A nanobody against coenzyme PQQ synthesis protein D

A tryptophan, set in a β-strand between a valine and an arginine, was the landmark of the site on coenzyme PQQ synthesis protein D (PqqD) from Micromonosporaceae. The binder was a nanobody, and both chains are numbered sequentially here, with no antibody numbering scheme. Nothing was measured at the bench: every structure and outcome described was a computed prediction.

Target sequence: MSEQQTTHRVDRARVVWRQTGQEIVVLDTVGAVYYGLDRSGALLWELLVTGTPESELVARLVRDAPVDPAQARKDVHTFLTELRRHGLLEPV

Starting nanobody: QVQLVESGGGLVRTGGSLRLSCAASGSIGSYYIMKWYRQAPGLQREWIATIVDEEFINYASSVEGRFTGSRENEETVYLYLNNLEPEDTAVYYCEVLDTSTGRTYWGQGTQVTVSS

Predicted starting complex, target first:
């Protein structure tokens, strides 16, 4: 499965966000709901704004959060699942 | 209800600038979200900006760096169009989401024409 990675990207038409220290506040402009992203979530969000494969999100956590790779993969999977459940990412 | 009036469109040469405005009237309060869209002939309507307040603004990549939105007050939002190119020619629409009701409203549109 070497080169068929999904690009995950924030749905910029749906959400707006603001940096607050090392955290981010996201507003879903369709549901009128706010979400808070802690430091780790904010690091991942930065990549998702321009679009990124899941492997880059994992690499970012391993490098900068830092967590071990197994935990990073789990955390990224959970994070992406939650963002998609709330409709905050572009459809694939 | 809510009445939306877009204005500020016109004919401008490549490299020129325009200021569009979207004025909402009636009793919508302070809790609404304004968005700008545009539609060129034969193309689908394109989202270009969302403006909640000066700290919550987002742009489409096609216009980022050239267009700047600002909220003047609870009833009026501006979109500054700079460094205009012929491909920016379109009817520009504003949309208001009233967050208290979930209802959306559209204006009639204002024409922007960029000549070479």
């Amino acid at each position: 499965m070497s080169e068929q990675q999904t690009t995950h990207r924030v749905d910029r038409a749906r959400v707006v966000w603001r940096q607050t220290g090392q955290e981010i506040v996201v507003l879903d402009t369709v549901g009128a709901v706010y979400y808070g992203l802690d430091r780790s979530g904010a690091l991942l969000w930065e990549l998702l704004v321009t679009g990124t494969p899941e492997s880059e999100l994992v690499a970012r956590l391993v490098r900068d959060a830092p967590v071990d790779p197994a935990q990073a993969r789990k955390d990224v999977h959970t994070f992406l699942t939650e963002l998609r459940r709330h409709g905050l990412l572009e459809p694939v | 209800q809510v009445q939306l009036v877009e204005s500020g469109g016109g004919l401008v040469r490549t490299g020129g600038s325009l200021r569009l405005s979207c004025a909402a009237s009636g009793s919508i309060g302070s809790y609404y979200i304004m968005k700008w869209y545009r539609q060129a002939p034969g193309l689908q309507r394109e989202w270009i900006a969302t403006i909640v307040d000066e700290e919550f603004i987002n742009y489409a990549s096609s216009v980022e760096g050239r267009f700047t939105g600002s909220r003047e007050n609870e009833e009026t939002v501006y979109l500054y169009l700079n460094n205009l190119e012929p491909e920016d020619t379109a009817v520009y629409y504003c949309e208001v989401l009233d967050t208290s009701t979930g209802r959306t409203y559209w204006g009639q549109g204002t024409q922007v024409t960029v000549s070479s």

That tryptophan, Trp17, shared the target's strands with Val15, Val16, Arg18, Val25, Leu27, Ala32 and Tyr34. Loops supplied Arg12 and Ala13 in one stretch and Thr29, Val30 and Gly31 in another. The nanobody's CDR2 lay against the strands, while CDR1 reached the target's Ala13 and Thr29, and CDR3 met its Ala32. The target's Arg12 rested against the binder's framework Trp47, formed a salt bridge with framework Glu64 and hydrogen-bonded to the backbone of Tyr59 in CDR2. Each trial was built on, and compared with, the best design so far, called the reference.

Trial 1. With Val52→Pro in CDR2, the nanobody was predicted to bind far more weakly. The valine had rested against the target's Leu27, and the proline variant could not be placed reliably on the target. Proline lacks an amide hydrogen and restricts the backbone, so it may have distorted CDR2 as well as altering a hydrophobic contact.

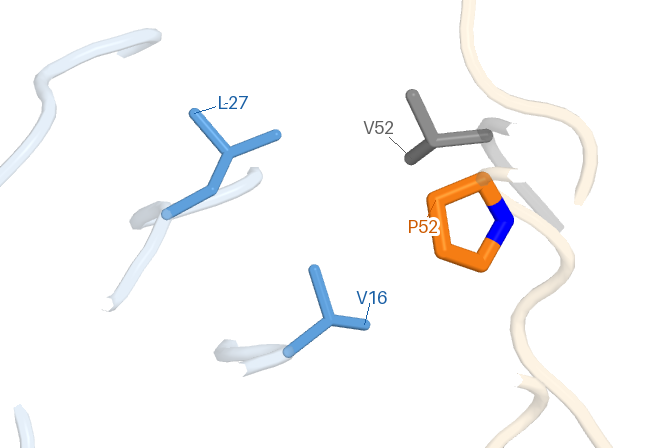
Val52→Pro beside the target's Val16 and Leu27, with the old side chain gray, the new one orange and target residues blue. Here and below, any dashes link polar atoms that lie close in one sampled model; some don't hold up in repeat predictions, and the text doesn't count them.

Trial 2. Glu55→Gly and Phe56→Leu together left predicted affinity about unchanged, and neither was kept. Glycine gave up the glutamate's salt bridge to the target's Arg18, but the binder's Asp53 formed one instead, perhaps compensating. Leucine preserved the phenylalanine's packing against the target's Val16, Trp17 and Arg18, though not against Val25 and Tyr34.

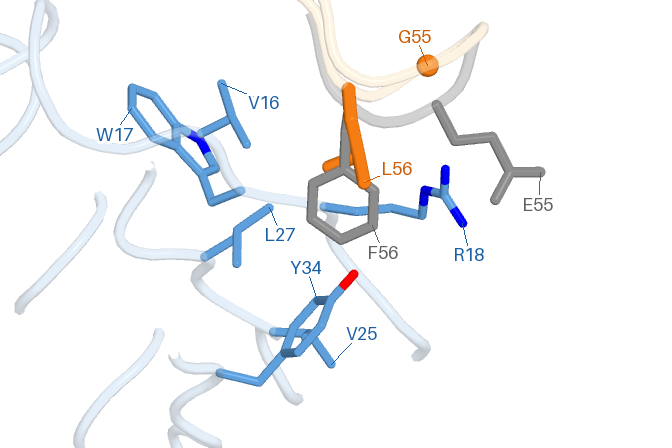
Glu55→Gly and Phe56→Leu with the target's Val16, Trp17, Arg18, Val25 and Tyr34.

Trial 3. The Glu55→Asp variant ranked level with the reference, which stayed in place. Although one methylene shorter, aspartate lay against the target's Arg18 and formed a salt bridge with it, as glutamate had. This charge pair apparently accommodated either length of side chain.

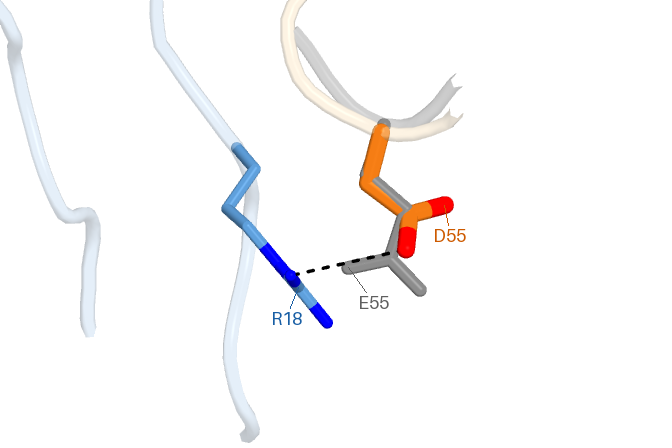
Glu55→Asp beside the target's Arg18.

Trial 4. Leu97→Phe in CDR3 was computed to be neutral and was not retained. Leucine had only grazed the target's Thr29 and Val30, and the aromatic ring did no more. The added hydrophobic surface seemed to find nothing to cover on this loop.

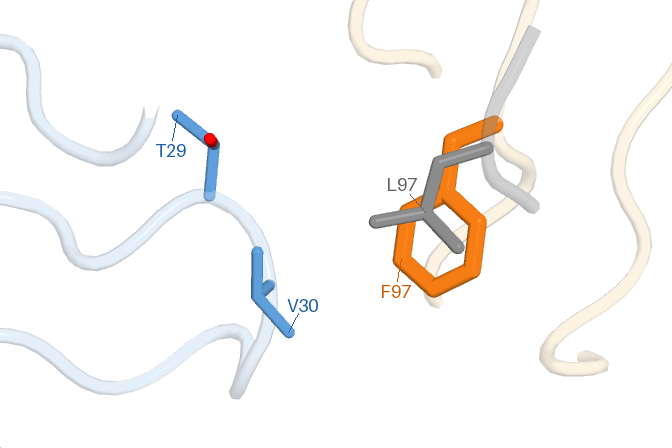
Leu97→Phe near the target's Thr29 and Val30.

Trial 5. When Leu97→Tyr was combined with Thr99→Ala, predicted affinity fell. In the reference, Leu97 had brushed the target's Thr29 and Val30, and Thr99 had leaned on its Ala32. The variant had no dependable binding geometry. Either the bulky phenol or the trimming of the threonine could have been responsible.

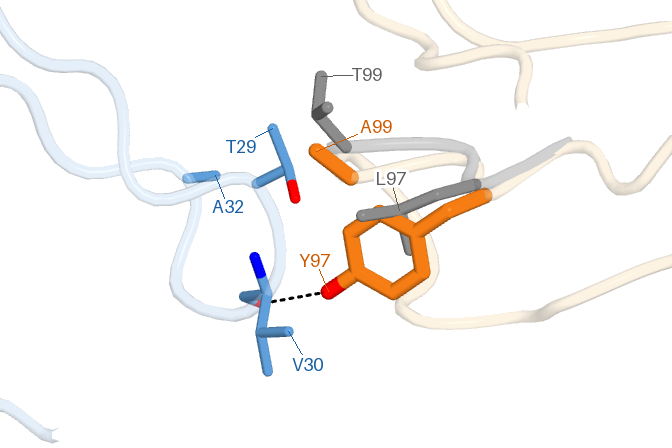
Leu97→Tyr and Thr99→Ala with the target's Thr29, Val30 and Ala32.

Trial 6. Phe56→Glu was computed to be strongly unfavorable. The ring had covered the target's Val16, Trp17, Arg18, Val25 and Tyr34, and no credible complex emerged with glutamate. Despite the nearby arginine, this patch was largely nonpolar, and stripping water from a carboxylate to set it there was probably too costly.

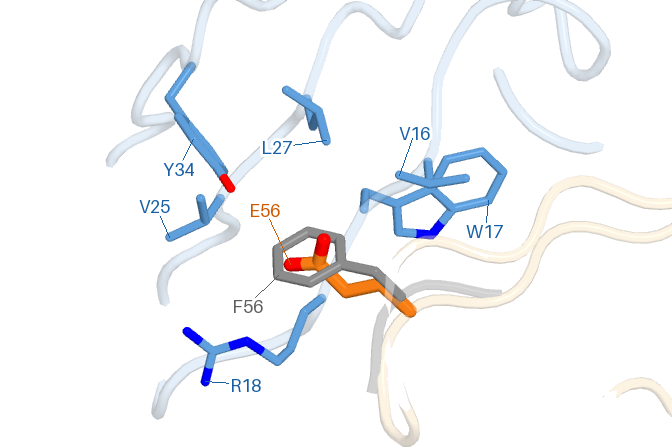
Phe56→Glu, laid onto the earlier design's pose, with the target's Val16, Trp17, Arg18, Val25 and Tyr34.

Trial 7. A variant carrying Phe56→Tyr and Ile57→Pro ranked lower. Phe56 had spread across the target's strands, whereas Ile57 had scarcely met its Val16, and the new arrangement was too uncertain to interpret. A hydroxyl on a nonpolar patch and a proline in the CDR2 backbone were both plausible liabilities, which this trial could not separate.

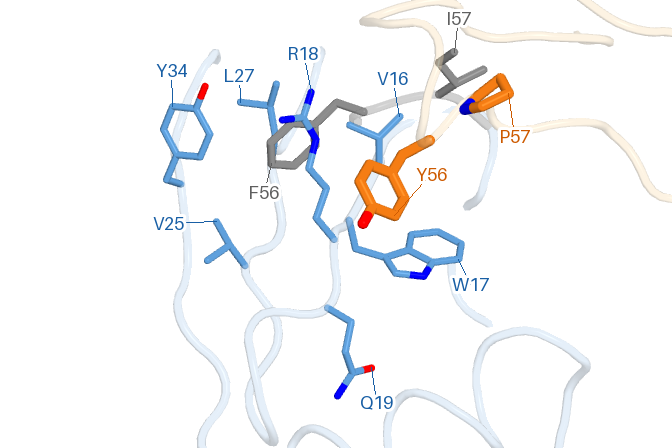
Phe56→Tyr and Ile57→Pro with the target's Val16, Trp17, Arg18, Gln19 and Tyr34.

Trial 8. Leu97→Ile was expected neither to help nor to hurt, so the starting design remained the reference. Leucine's glancing contact with the target's Thr29 and Val30 became an equally faint one with Thr29 alone. As with phenylalanine, exchanging one hydrocarbon for another created no new interaction.

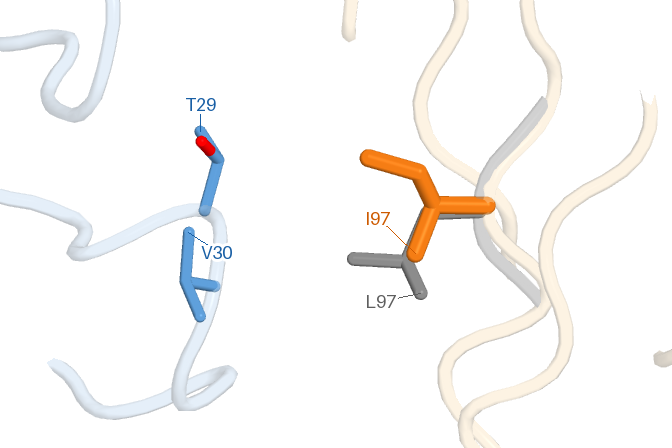
Leu97→Ile near the target's Thr29 and Val30.

Trial 9. With Leu97→Lys, predicted affinity rose, and the variant became the reference. Where leucine had merely skimmed the loop, lysine formed a hydrogen bond to the backbone of the target's Val30. The loop apparently offered an exposed carbonyl oxygen, which a flexible chain ending in a donor could use and the hydrocarbon side chains could not.

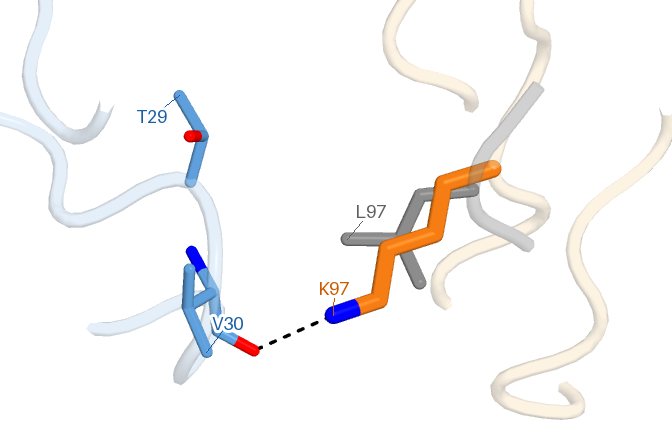
Leu97→Lys near the target's Thr29 and Val30.

Trial 10. The substitution Asn58→Trp in CDR2 ranked far lower. Asparagine had hydrogen-bonded to the backbone of the target's Arg12 and Val15 while lying against Trp17. With tryptophan, the nanobody found no well-defined position. The large indole probably did not fit a space where a small amide had approached the target's main chain so closely.

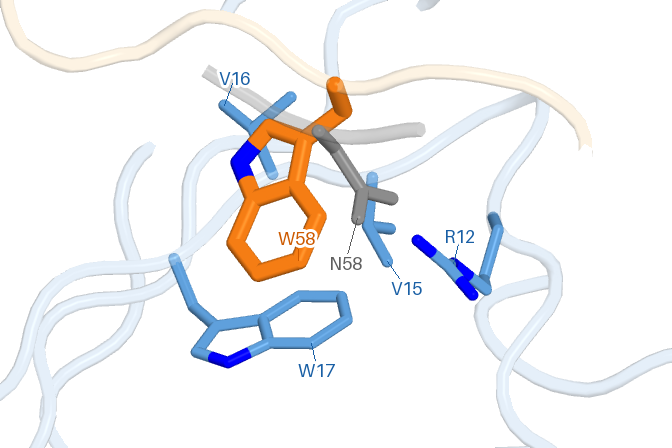
Asn58→Trp with the target's Arg12, Val15, Val16 and Trp17.

Trial 11. Asn58→Lys was expected to hurt binding severely. It removed the same amide from the backbone of the target's Arg12 and Val15, and the resulting complex was unreliable. Lysine can donate hydrogen bonds but cannot accept them, and its positive charge may have been unwelcome beside Arg12.

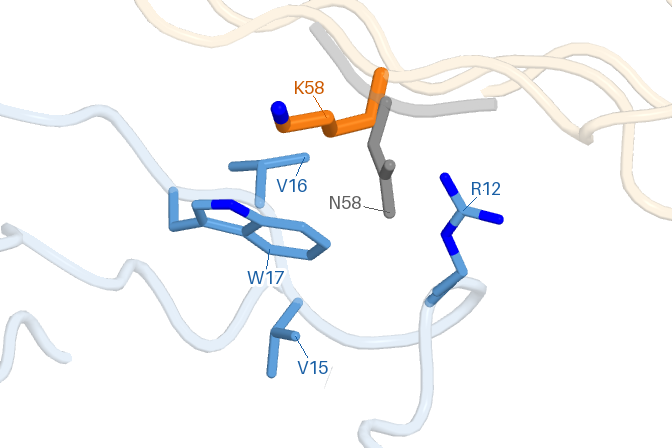
Asn58→Lys with the target's Arg12, Val15, Val16 and Trp17.

Trial 12. After the paired CDR1 substitutions Ile33→Thr and Lys35→Phe, predicted affinity fell steeply. Ile33 had pressed against the target's Thr29, and Lys35 had hydrogen-bonded to both Thr29 and the backbone of Ala13. No trustworthy placement was obtained for the variant. Phenylalanine could not supply that polar link between two target loops, although the smaller residue at position 33 may also have contributed.

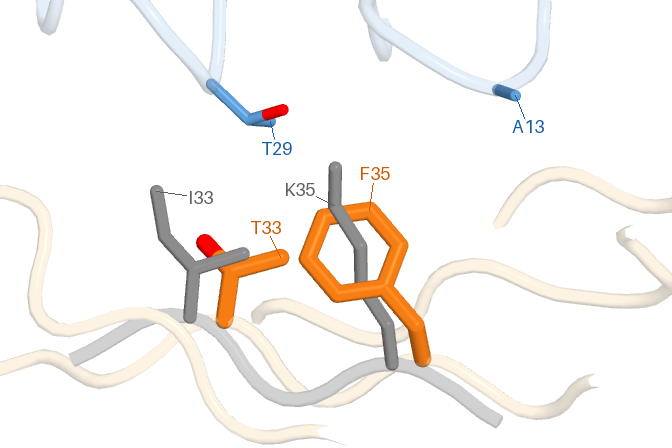
Ile33→Thr and Lys35→Phe with the target's Ala13 and Thr29.

Trial 13. Ile33→Ala with Phe56→Tyr was computed to be unfavorable. Alanine still met the target's Thr29, and tyrosine kept the ring's contacts except that with Val25. Elsewhere, the binder's Lys35 lost its hydrogen bond to Thr29, and its Asn58 lost those to Arg12 and the Val15 backbone, while its Thr50 gained one to the Ala13 backbone. The interface may have shifted, but neither substitution could be blamed alone.

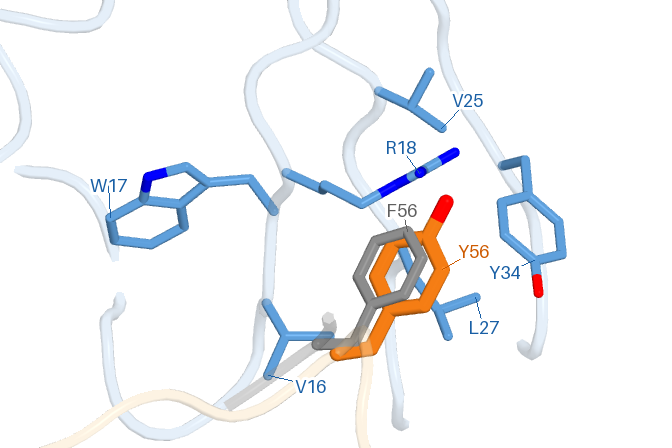
Phe56→Tyr with the target's Val16, Trp17, Arg18, Val25, Leu27 and Tyr34.

Trial 14. The Phe56→Met variant was predicted to bind more tightly and became the reference, with Lys97 retained. Methionine lay against the target's Val16, Trp17, Arg18 and Tyr34 but gave up the ring's contacts with Val25 and Leu27, so the contacts alone did not explain the gain. A flexible nonpolar chain may simply have settled more comfortably on the strands.

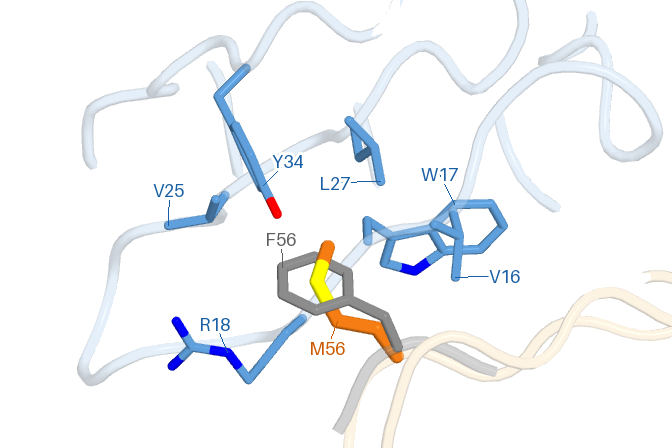
Phe56→Met with the target's Val16, Trp17, Arg18, Val25, Leu27 and Tyr34.

Trial 15. Asn58→Gln made little difference to predicted affinity and was not carried forward. The longer amide exchanged hydrogen bonds to the backbone of the target's Arg12 and Val15 for one to the Arg12 side chain, and touched Val16 as well as Trp17. The binder's Met56 also reached the target's Val25. Set beside tryptophan and lysine, this suggested that a modest, neutral amide mattered more than its exact partners.

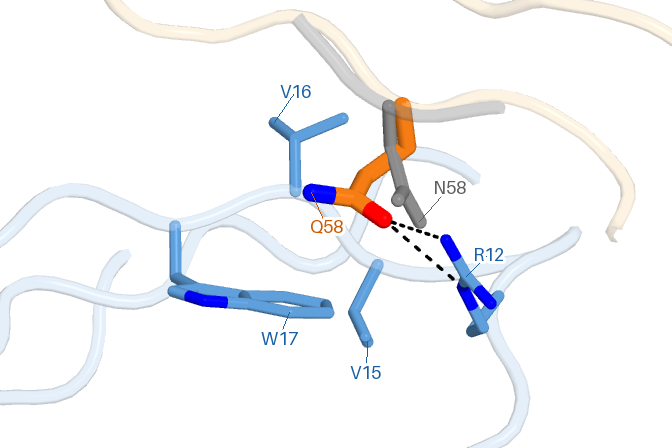
Asn58→Gln with the target's Arg12, Val15, Val16 and Trp17.

Trial 16. With Met34→Ala in CDR1 and Gly102→Leu in CDR3, the design ranked higher, and both substitutions entered the reference. Position 34 had no persistent target contact before or after. Leucine settled against the target's Gly31, where the binder's glycine had made no lasting contact, and the binder's Lys35 gained packing against Thr29. Covering the exposed backbone at Gly31 was a plausible benefit, but an indirect effect of Ala34 could not be excluded.

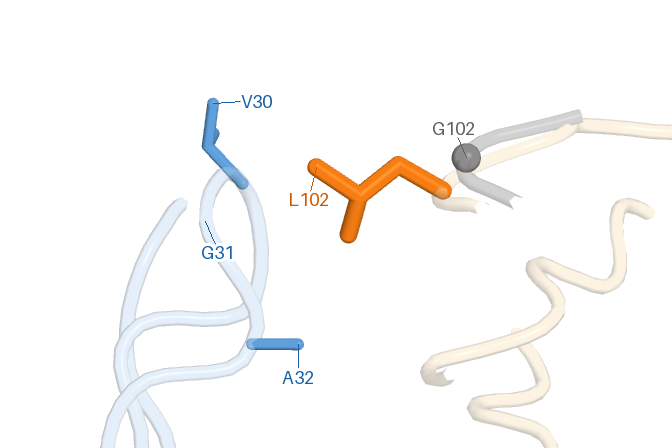
Gly102→Leu with the target's Val30, Gly31 and Ala32.

Trial 17. Ile57→Leu ranked about the same as the reference and was set aside. Both isomers made only marginal contact with the target's Val16, so the branching of this side chain seemed unimportant. The binder's neighboring Asn58 lost its packing against Val16 without evident cost.

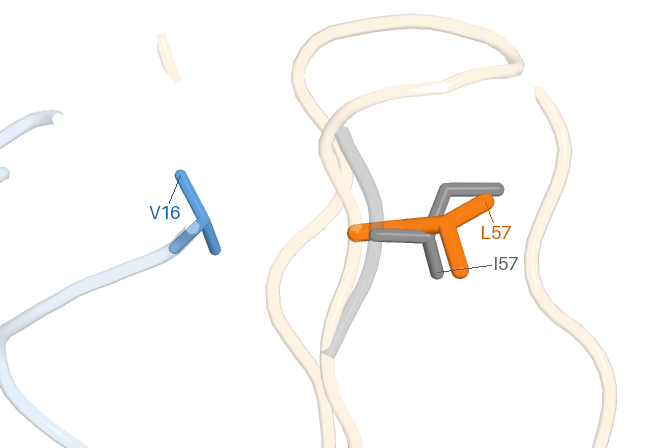
Ile57→Leu beside the target's Val16.

Trial 18. With Thr50→Leu, the nanobody was predicted to bind much more weakly. Threonine had sat against the target's Val16, and leucine reached Arg14 and Thr29 as well. The binder's Val52, Asp53 and Asn58 gained contacts with Val16, Arg18 and Arg12, respectively. However, its Ile33 left Leu27, and its Lys35 lost both packing and a hydrogen bond with Thr29. The larger side chain probably crowded CDR1 away from its partners, at a cost the new contacts did not repay.

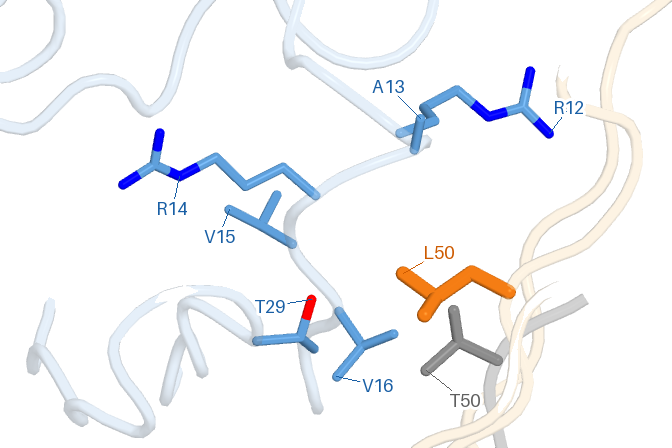
Thr50→Leu with the target's Arg12, Ala13, Arg14, Val15, Val16 and Thr29.

Trial 19. Lys97→Ile together with Arg103→Lys was expected to hurt. In the reference, Lys97 had hydrogen-bonded to the backbone of the target's Thr29 and Val30, whereas isoleucine only brushed Thr29. Neither residue at position 103 engaged the target consistently. The lost hydrogen bonds were the likelier cause, in keeping with trials 8 and 9, although the substitution at 103 was never tested alone.

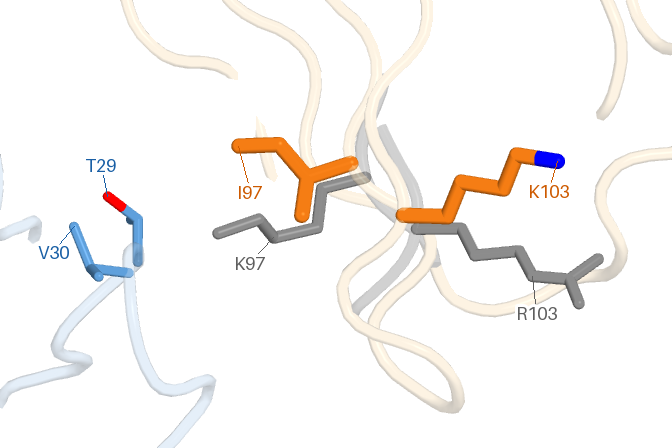
Lys97→Ile and Arg103→Lys with the target's Thr29 and Val30.

The best design overall was that of trial 16, which carried Met34→Ala, Phe56→Met, Leu97→Lys and Gly102→Leu. It ranked far higher than the starting nanobody, and its interface was predicted with confidence.

Final nanobody: QVQLVESGGGLVRTGGSLRLSCAASGSIGSYYIAKWYRQAPGLQREWIATIVDEEMINYASSVEGRFTGSRENEETVYLYLNNLEPEDTAVYYCEVKDTSTLRTYWGQGTQVTVSS

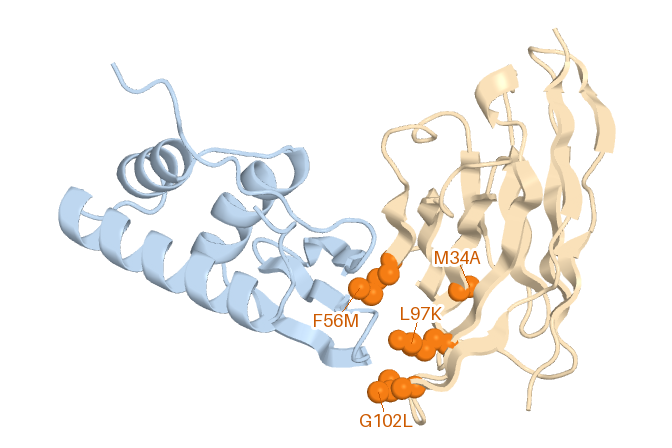
The whole final complex, with the target pale blue, the binder pale orange and the side chains that differ from the start as orange spheres.

On the target's strands, the predictions favored nonpolar cover. The patch formed by Val16, Trp17, Arg18 and Tyr34 was best served by methionine at binder position 56, with phenylalanine or leucine tolerated. Around it, the preferred designs kept a compact threonine at 50 against Val16 and a neutral amide at 58 beside Arg12 and Trp17. An acidic residue paired with the target's Arg18, though its length and perhaps its position could vary. The binder's Trp47, Tyr59 and Glu64 also held Arg12 but were never varied.

On the target's loops, the predictions favored long hydrogen-bond donors: lysine at binder position 97 for the backbone of Thr29 and Val30 and, less certainly, lysine at 35 between Ala13 and Thr29. The binder's Ile33, Thr99 and Leu102 added packing nearby, although each was varied only in a pair, and Leu102 shared its credit with Ala34. The choices to avoid were proline at 52, a carboxylate at 56, tryptophan or lysine at 58, and the extra bulk of leucine at 50. Tyrosine at 56 or 97, proline at 57 and phenylalanine at 35 remained suspect, having appeared only in combinations that ranked lower.